The starting design is a 124-residue nanobody that sits against a largely helical surface of its target, H-NS/StpA-binding protein 2 from Budviciaceae.

Target sequence: MSDIDYLMMFRKCSNEDSLERLYDKLNYSLSDNGILANMYRAADHRRAELVAGKLFDLGKVPKSIWFQVK

Starting design: QVQLVESGGGLVQPGGSLRLSCVASGFTISSDPSGMMGWFRQAPGKEREGLSLIFTTESGSTSYSDSVKGRFTISRDNAKNTVYLQMNSLKPEDTAVYYCVALLLEGFRLDSYWGQGTQVTVSS

Residues are numbered sequentially along each chain, not by an antibody scheme. The binder's CDR2 meets target Ser2, Asp5 and Tyr6, its CDR1 rests on Tyr6, Met9 and Leu30, and its CDR3 covers helical residues between Met9 and Leu30. Framework residues Phe40 and Ser65 also touch the target. All structures and binding effects here are computed predictions, not experimental findings. Each candidate is made from the template, the best design so far, and compared with it.

The first candidate carries F108D and L110I in CDR3, where Phe108 touches target Ser18 and Leu110 lies against Leu22, Lys25 and Leu26. Provided both mutations are present, the binder's hold is predicted to loosen. No reliable pose emerges, so the cost could lie in the new charge or the altered branching. The template is kept.

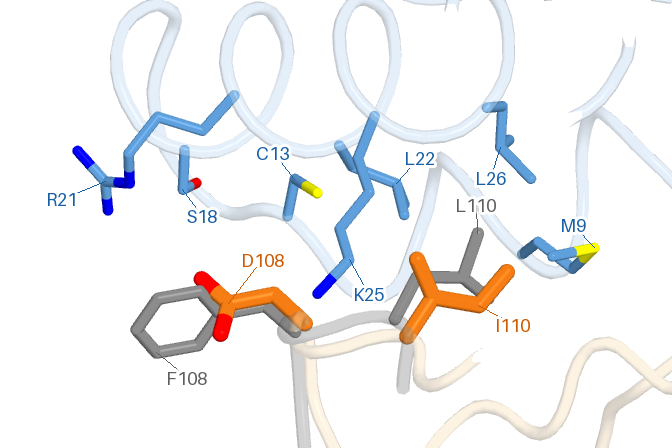
F108D and L110I near target Ser18, Leu22, Lys25 and Leu26, with old side chains gray, new ones orange and target residues blue. Here and below, any dashes link polar atoms that lie close in one sampled model; a bond that most other predictions lack is treated as absent in the text.

F108Q and L110E replace the same two residues, again opposite target Ser18, Leu22, Lys25 and Leu26. If you make these mutations, predicted binding drops sharply. The new contacts are uncertain, but glutamate probably suits the two target leucines poorly, even with a lysine nearby.

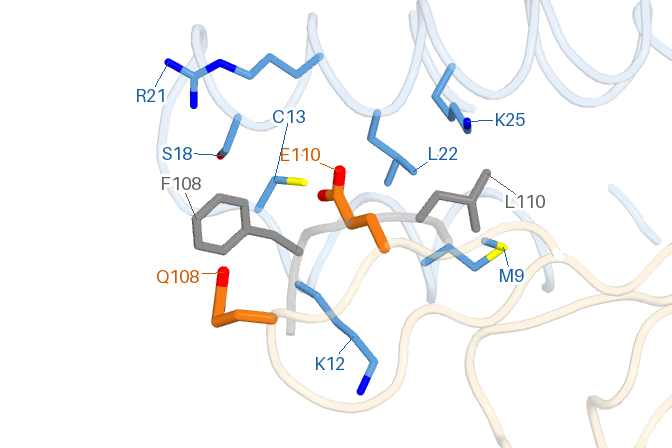
F108Q and L110E, overlaid on the template's pose, near target Ser18, Leu22 and Lys25.

F55Q exchanges the CDR2 ring lying across target Ser2, Asp5 and Tyr6 for an amide. Swapped into the template, it severely impairs modelled binding and leaves no dependable pose. This single mutation suggests that the site needs a broad nonpolar face, which flexible, polar glutamine cannot supply.

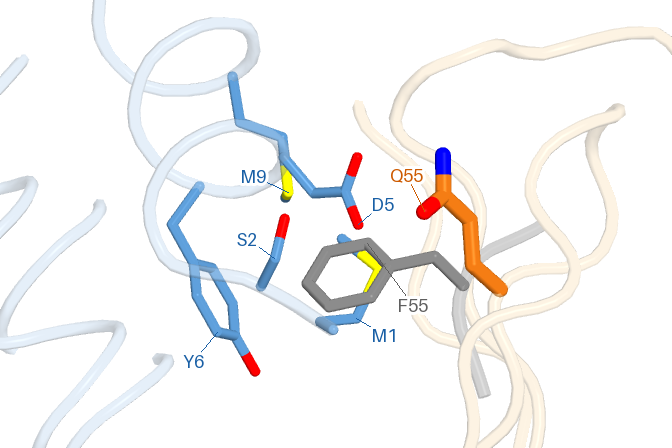
F55Q beside target Ser2, Asp5, Tyr6 and Met9.

F108T puts threonine in place of the ring touching target Ser18. With it present, the binder's hold is expected to tighten, and this candidate becomes the template. Thr108 contacts target Cys13 as well as Ser18, although binder Phe40 loses touch with target Leu30. A compact, branched side chain seems to fit here better than a ring.

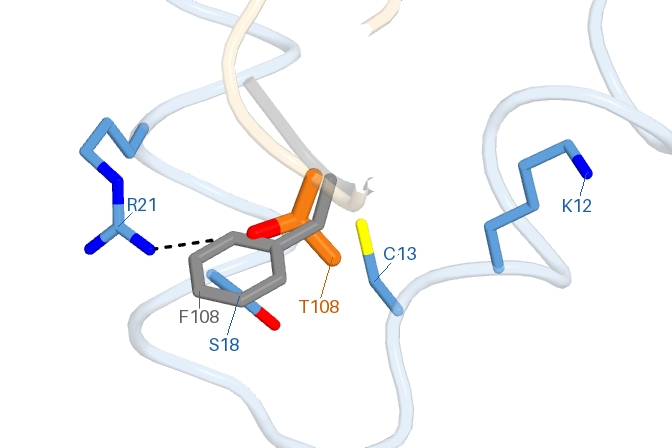
F108T among target Lys12, Cys13, Ser18 and Arg21.

T108K replaces that threonine, between target Cys13 and Ser18, with lysine. If you make this mutation, computed binding falls steeply. The binder cannot be placed with confidence, but a long cation plausibly fares badly near target Lys12 and Arg21. Thr108 stays.

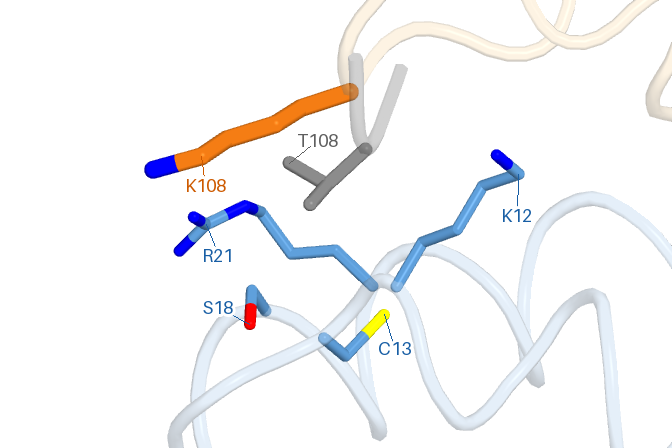
T108K among target Lys12, Cys13, Ser18 and Arg21.

The next candidate combines S34E and L105Q. Ser34 in CDR1 only grazes target Met9 and Lys12, whereas Leu105 in CDR3 sits against both and against Leu22. Introduced into the template, the pair greatly weakens predicted binding, and the pose is unresolved. Loss of leucine's nonpolar packing is a likely cause, though the glutamate may contribute.

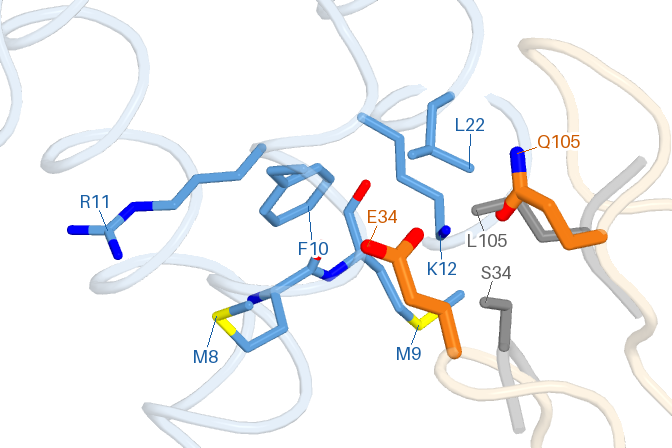
S34E and L105Q, overlaid on the template's pose, near target Met9, Lys12 and Leu22.

S61I and L110F enlarge two binder residues. Ser61 touches target Ser2 and hydrogen-bonds to Asp5, while Leu110 meets Leu22, Lys25 and Leu26. Provided both are present, the modelled hold loosens greatly. Without a trustworthy structure, two explanations remain open: isoleucine lacks the bonding hydroxyl, and phenylalanine may crowd the target helix.

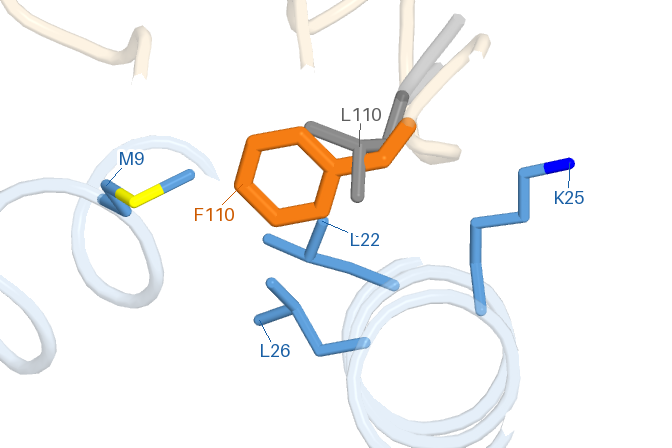
L110F, overlaid on the template's pose, near target Leu22, Lys25 and Leu26.

S61K changes the same partner of target Asp5, and L105V shortens the leucine against target Met9, Lys12 and Leu22. If you make both, predicted binding goes far down, with no clear pose. Lysine could in principle pair with aspartate, but it may be too long here, or valine too short to fill leucine's place.

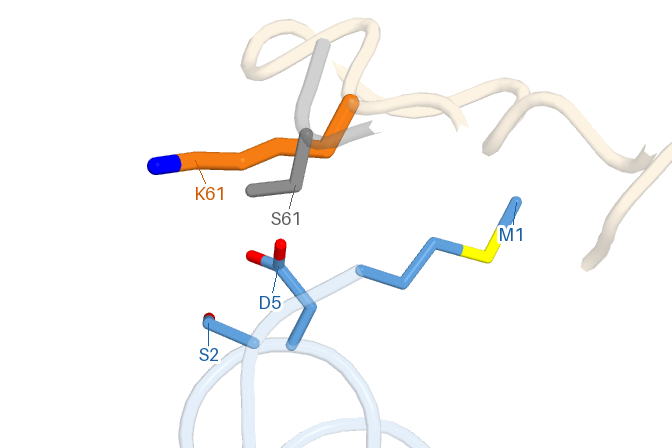
S61K near target Met1, Ser2 and Asp5.

T57R replaces another CDR2 residue that hydrogen-bonds to target Asp5. Swapped into the template, it badly impairs computed binding. The geometry is uncertain, but the result suggests that an opposite charge on a long side chain cannot substitute for a short, well-placed hydroxyl.

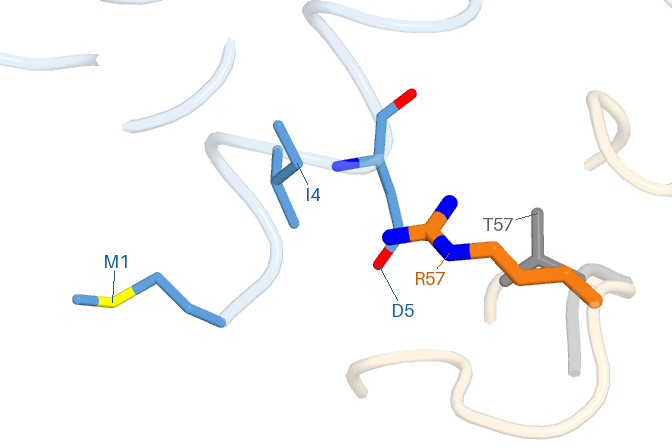
T57R, overlaid on the template's pose, near target Met1, Ile4 and Asp5.

G35L and M36V alter CDR1, where Gly35 brushes target Met9 and Met36 spans Tyr6, Met9 and Leu30. With both present, the hold is predicted to be much looser, and no settled arrangement appears. Leucine may not fit where glycine sat, and valine may lack methionine's reach.

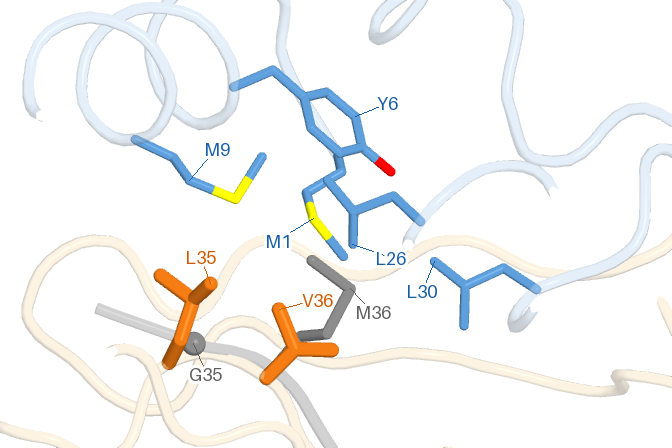
G35L and M36V near target Tyr6, Met9 and Leu30.

T57V removes the hydroxyl bonded to target Asp5, while L110K puts a charge in place of the leucine against Leu22, Lys25 and Leu26. If you make these mutations, expected binding falls heavily. Contacts cannot be assigned, but either the missing hydrogen bond or a cation beside target Lys25 could be responsible.

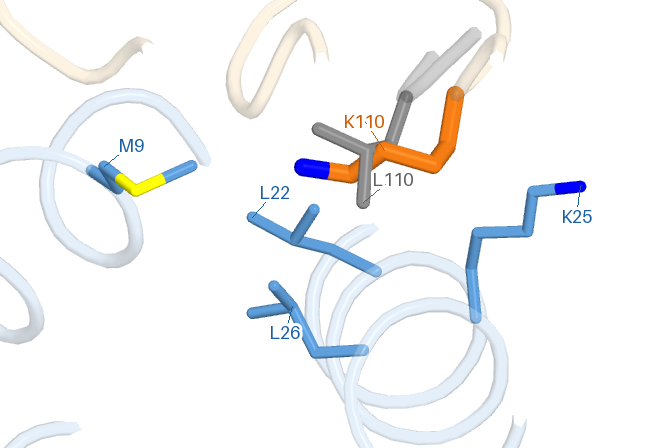
L110K, overlaid on the template's pose, near target Leu22, Lys25 and Leu26.

L103R and T108H both lie in CDR3, where Leu103 rests on target Ser29 and Thr108 on Cys13 and Ser18. Placed in the template, they strongly impair predicted binding and leave the binder's position in doubt. Both new side chains are larger, so crowding at either site is plausible.

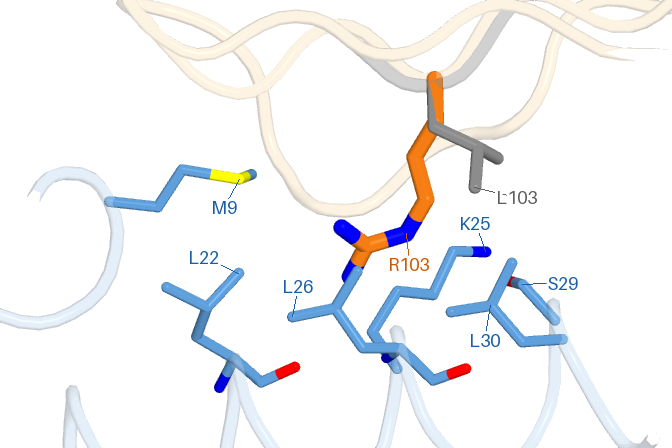
L103R near target Lys25, Leu26, Ser29 and Leu30.

M36I changes the residue spanning target Tyr6, Met9 and Leu30, and T108S trims a methyl group from the one touching Cys13 and Ser18. Provided both are present, the computed hold loosens. Ile36 keeps Tyr6 and Met9 but misses Leu30, and Ser108 only skims its target neighbours. Thinner packing at one or both sites probably explains the decline.

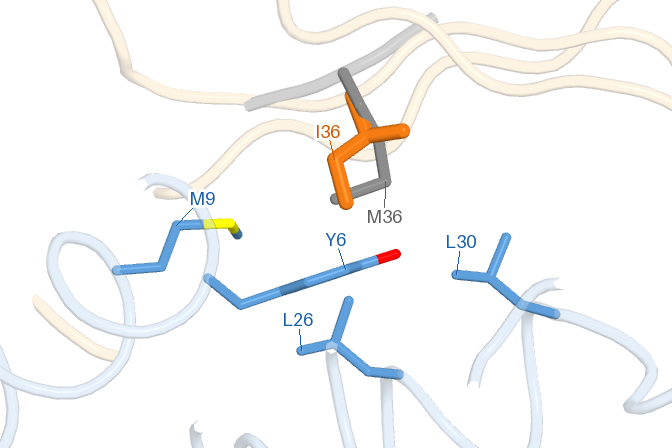
M36I beside target Tyr6, Met9 and Leu30.

L53V shortens a CDR2 leucine that touches target Leu30 and Ile35, while R109W replaces a CDR3 arginine with no lasting target contact. If you make both, predicted binding rises greatly, and this candidate becomes the template. Val53 retains only Ile35, and Trp109 lies against target Arg21. Elsewhere, binder Phe40 regains Leu30, Ser63 hydrogen-bonds to target Ser2, and the Thr108 backbone bonds to Arg21. An aromatic ring likely suits Arg21 better than another cation, and valine may let the binder settle closer, but their shares cannot be separated.

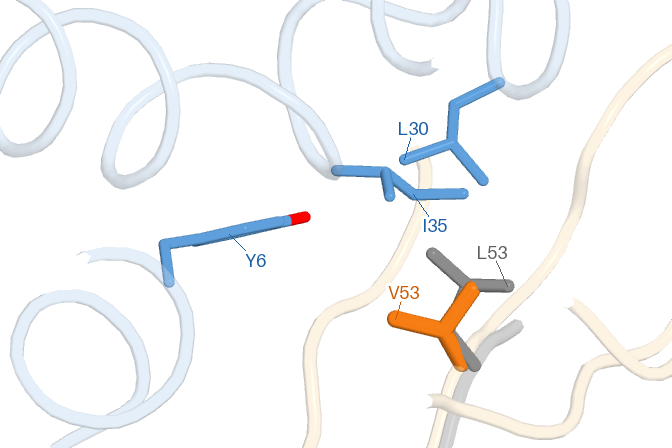
L53V near target Tyr6, Leu30 and Ile35.

V53L restores leucine where valine touches target Ile35, and T57S trims the threonine that now both packs against and hydrogen-bonds to Asp5. Swapped into the template, the pair impairs modelled binding and is set aside. Leu53 recovers target Leu30, and Ser57 keeps only the hydrogen bond. Meanwhile, binder Phe40 loses Leu30 and Ser63 loses its bond to target Ser2, hinting that leucine gains its contact at its neighbours' expense.

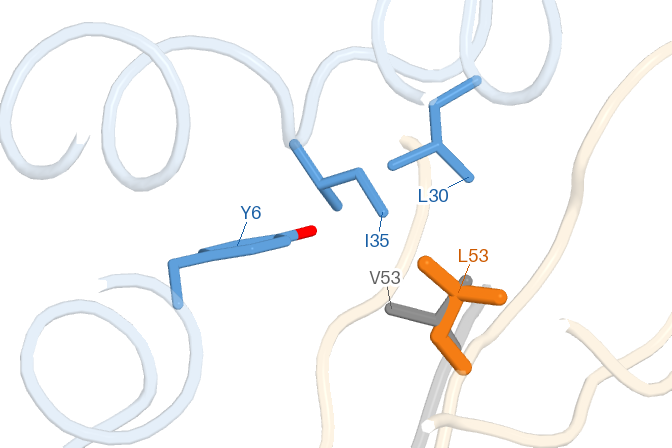
V53L near target Tyr6, Leu30 and Ile35.

F55R replaces the ring on target Ser2, Asp5 and Tyr6, and L105Y the leucine on Met9, Lys12 and Leu22. With both present, the predicted hold loosens drastically, and no credible pose remains. Arginine may fail to replace the ring's nonpolar face, much as glutamine does, while tyrosine may be too bulky.

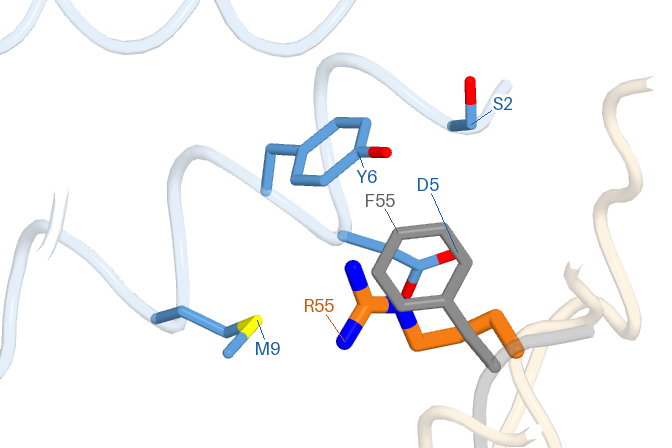
F55R, overlaid on the template's pose, near target Ser2, Asp5, Tyr6 and Met9.

T108W and W109E change adjacent binder residues. Thr108 touches target Cys13 and Ser18 and hydrogen-bonds to Arg21, on which Trp109 rests. If you make these mutations, computed binding goes down. Trp108 touches only Ser18, and Glu109 finds no stable partner despite its charge. The lost interactions with Arg21 and Cys13 are the likely cost.

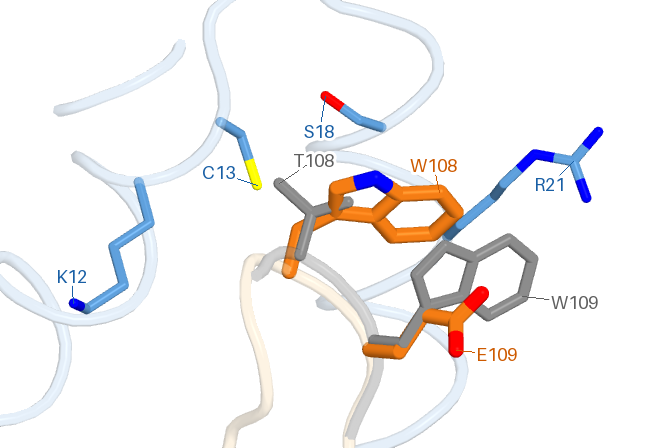
T108W and W109E near target Cys13, Ser18 and Arg21.

D32H changes the binder's Asp32, a CDR1 residue without persistent target contact, and T57S again trims the threonine on target Asp5. Swapped into the template, the pair boosts predicted binding and is carried forward. His32 makes no steady contact either, and Ser57 keeps the hydrogen bond but loses the packing. These contacts do not explain the gain.

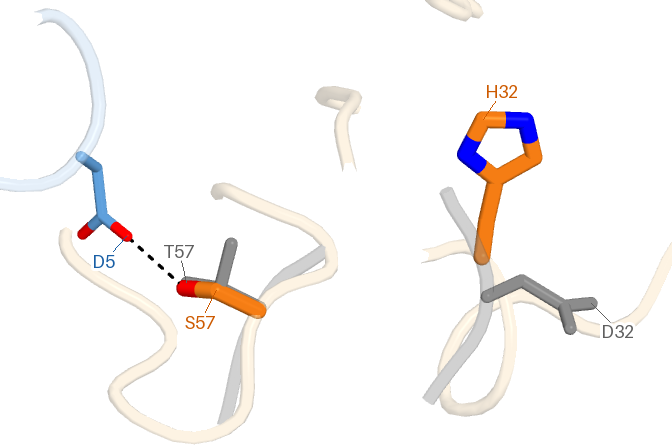
D32H and T57S, shown with target Asp5.

This last candidate is the best overall. It carries D32H, L53V, T57S, F108T and R109W, has a confidently modelled interface, and is predicted to bind far better than the starting design.

Final design: QVQLVESGGGLVQPGGSLRLSCVASGFTISSHPSGMMGWFRQAPGKEREGLSVIFTSESGSTSYSDSVKGRFTISRDNAKNTVYLQMNSLKPEDTAVYYCVALLLEGTWLDSYWGQGTQVTVSS

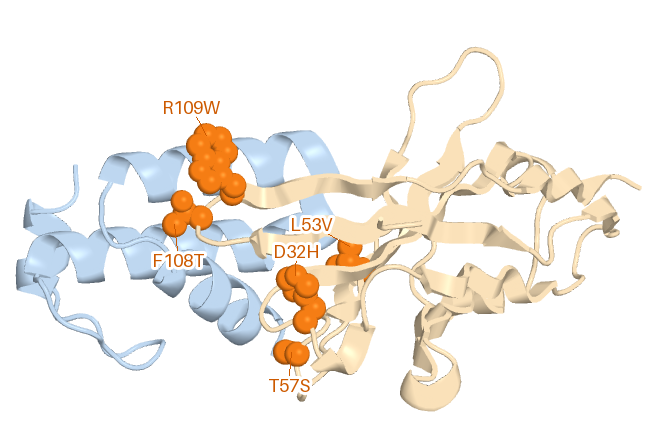
The final complex, with the target pale blue, the binder pale orange and side chains that differ from the start as orange spheres.

Against this target, the predictions favor a nonpolar centre. Binder Met36 and Phe55 cover target Tyr6 and Met9, Leu105 and Leu110 flank target Leu22, and Phe40 and Leu103 meet target Ser29 and Leu30. Around target Asp5, they favor short hydroxyl side chains at binder positions 57, 59 and 61, with Ser63 and Ser65 adding hydrogen bonds to target Ser2 and Asp32. Threonine is the preferred residue tried at 108, and valine at 53 is favored together with tryptophan at 109, which faces target Arg21.

The clearest predicted penalties come from replacing the ring at 55 with a polar side chain and from placing long cations at 57 or 108. Paired mutations also argue, less directly, against changing the shape or polarity of binder Met36, Leu103, Leu105 and Leu110, and against adding a charge simply because the target offers an opposite one nearby.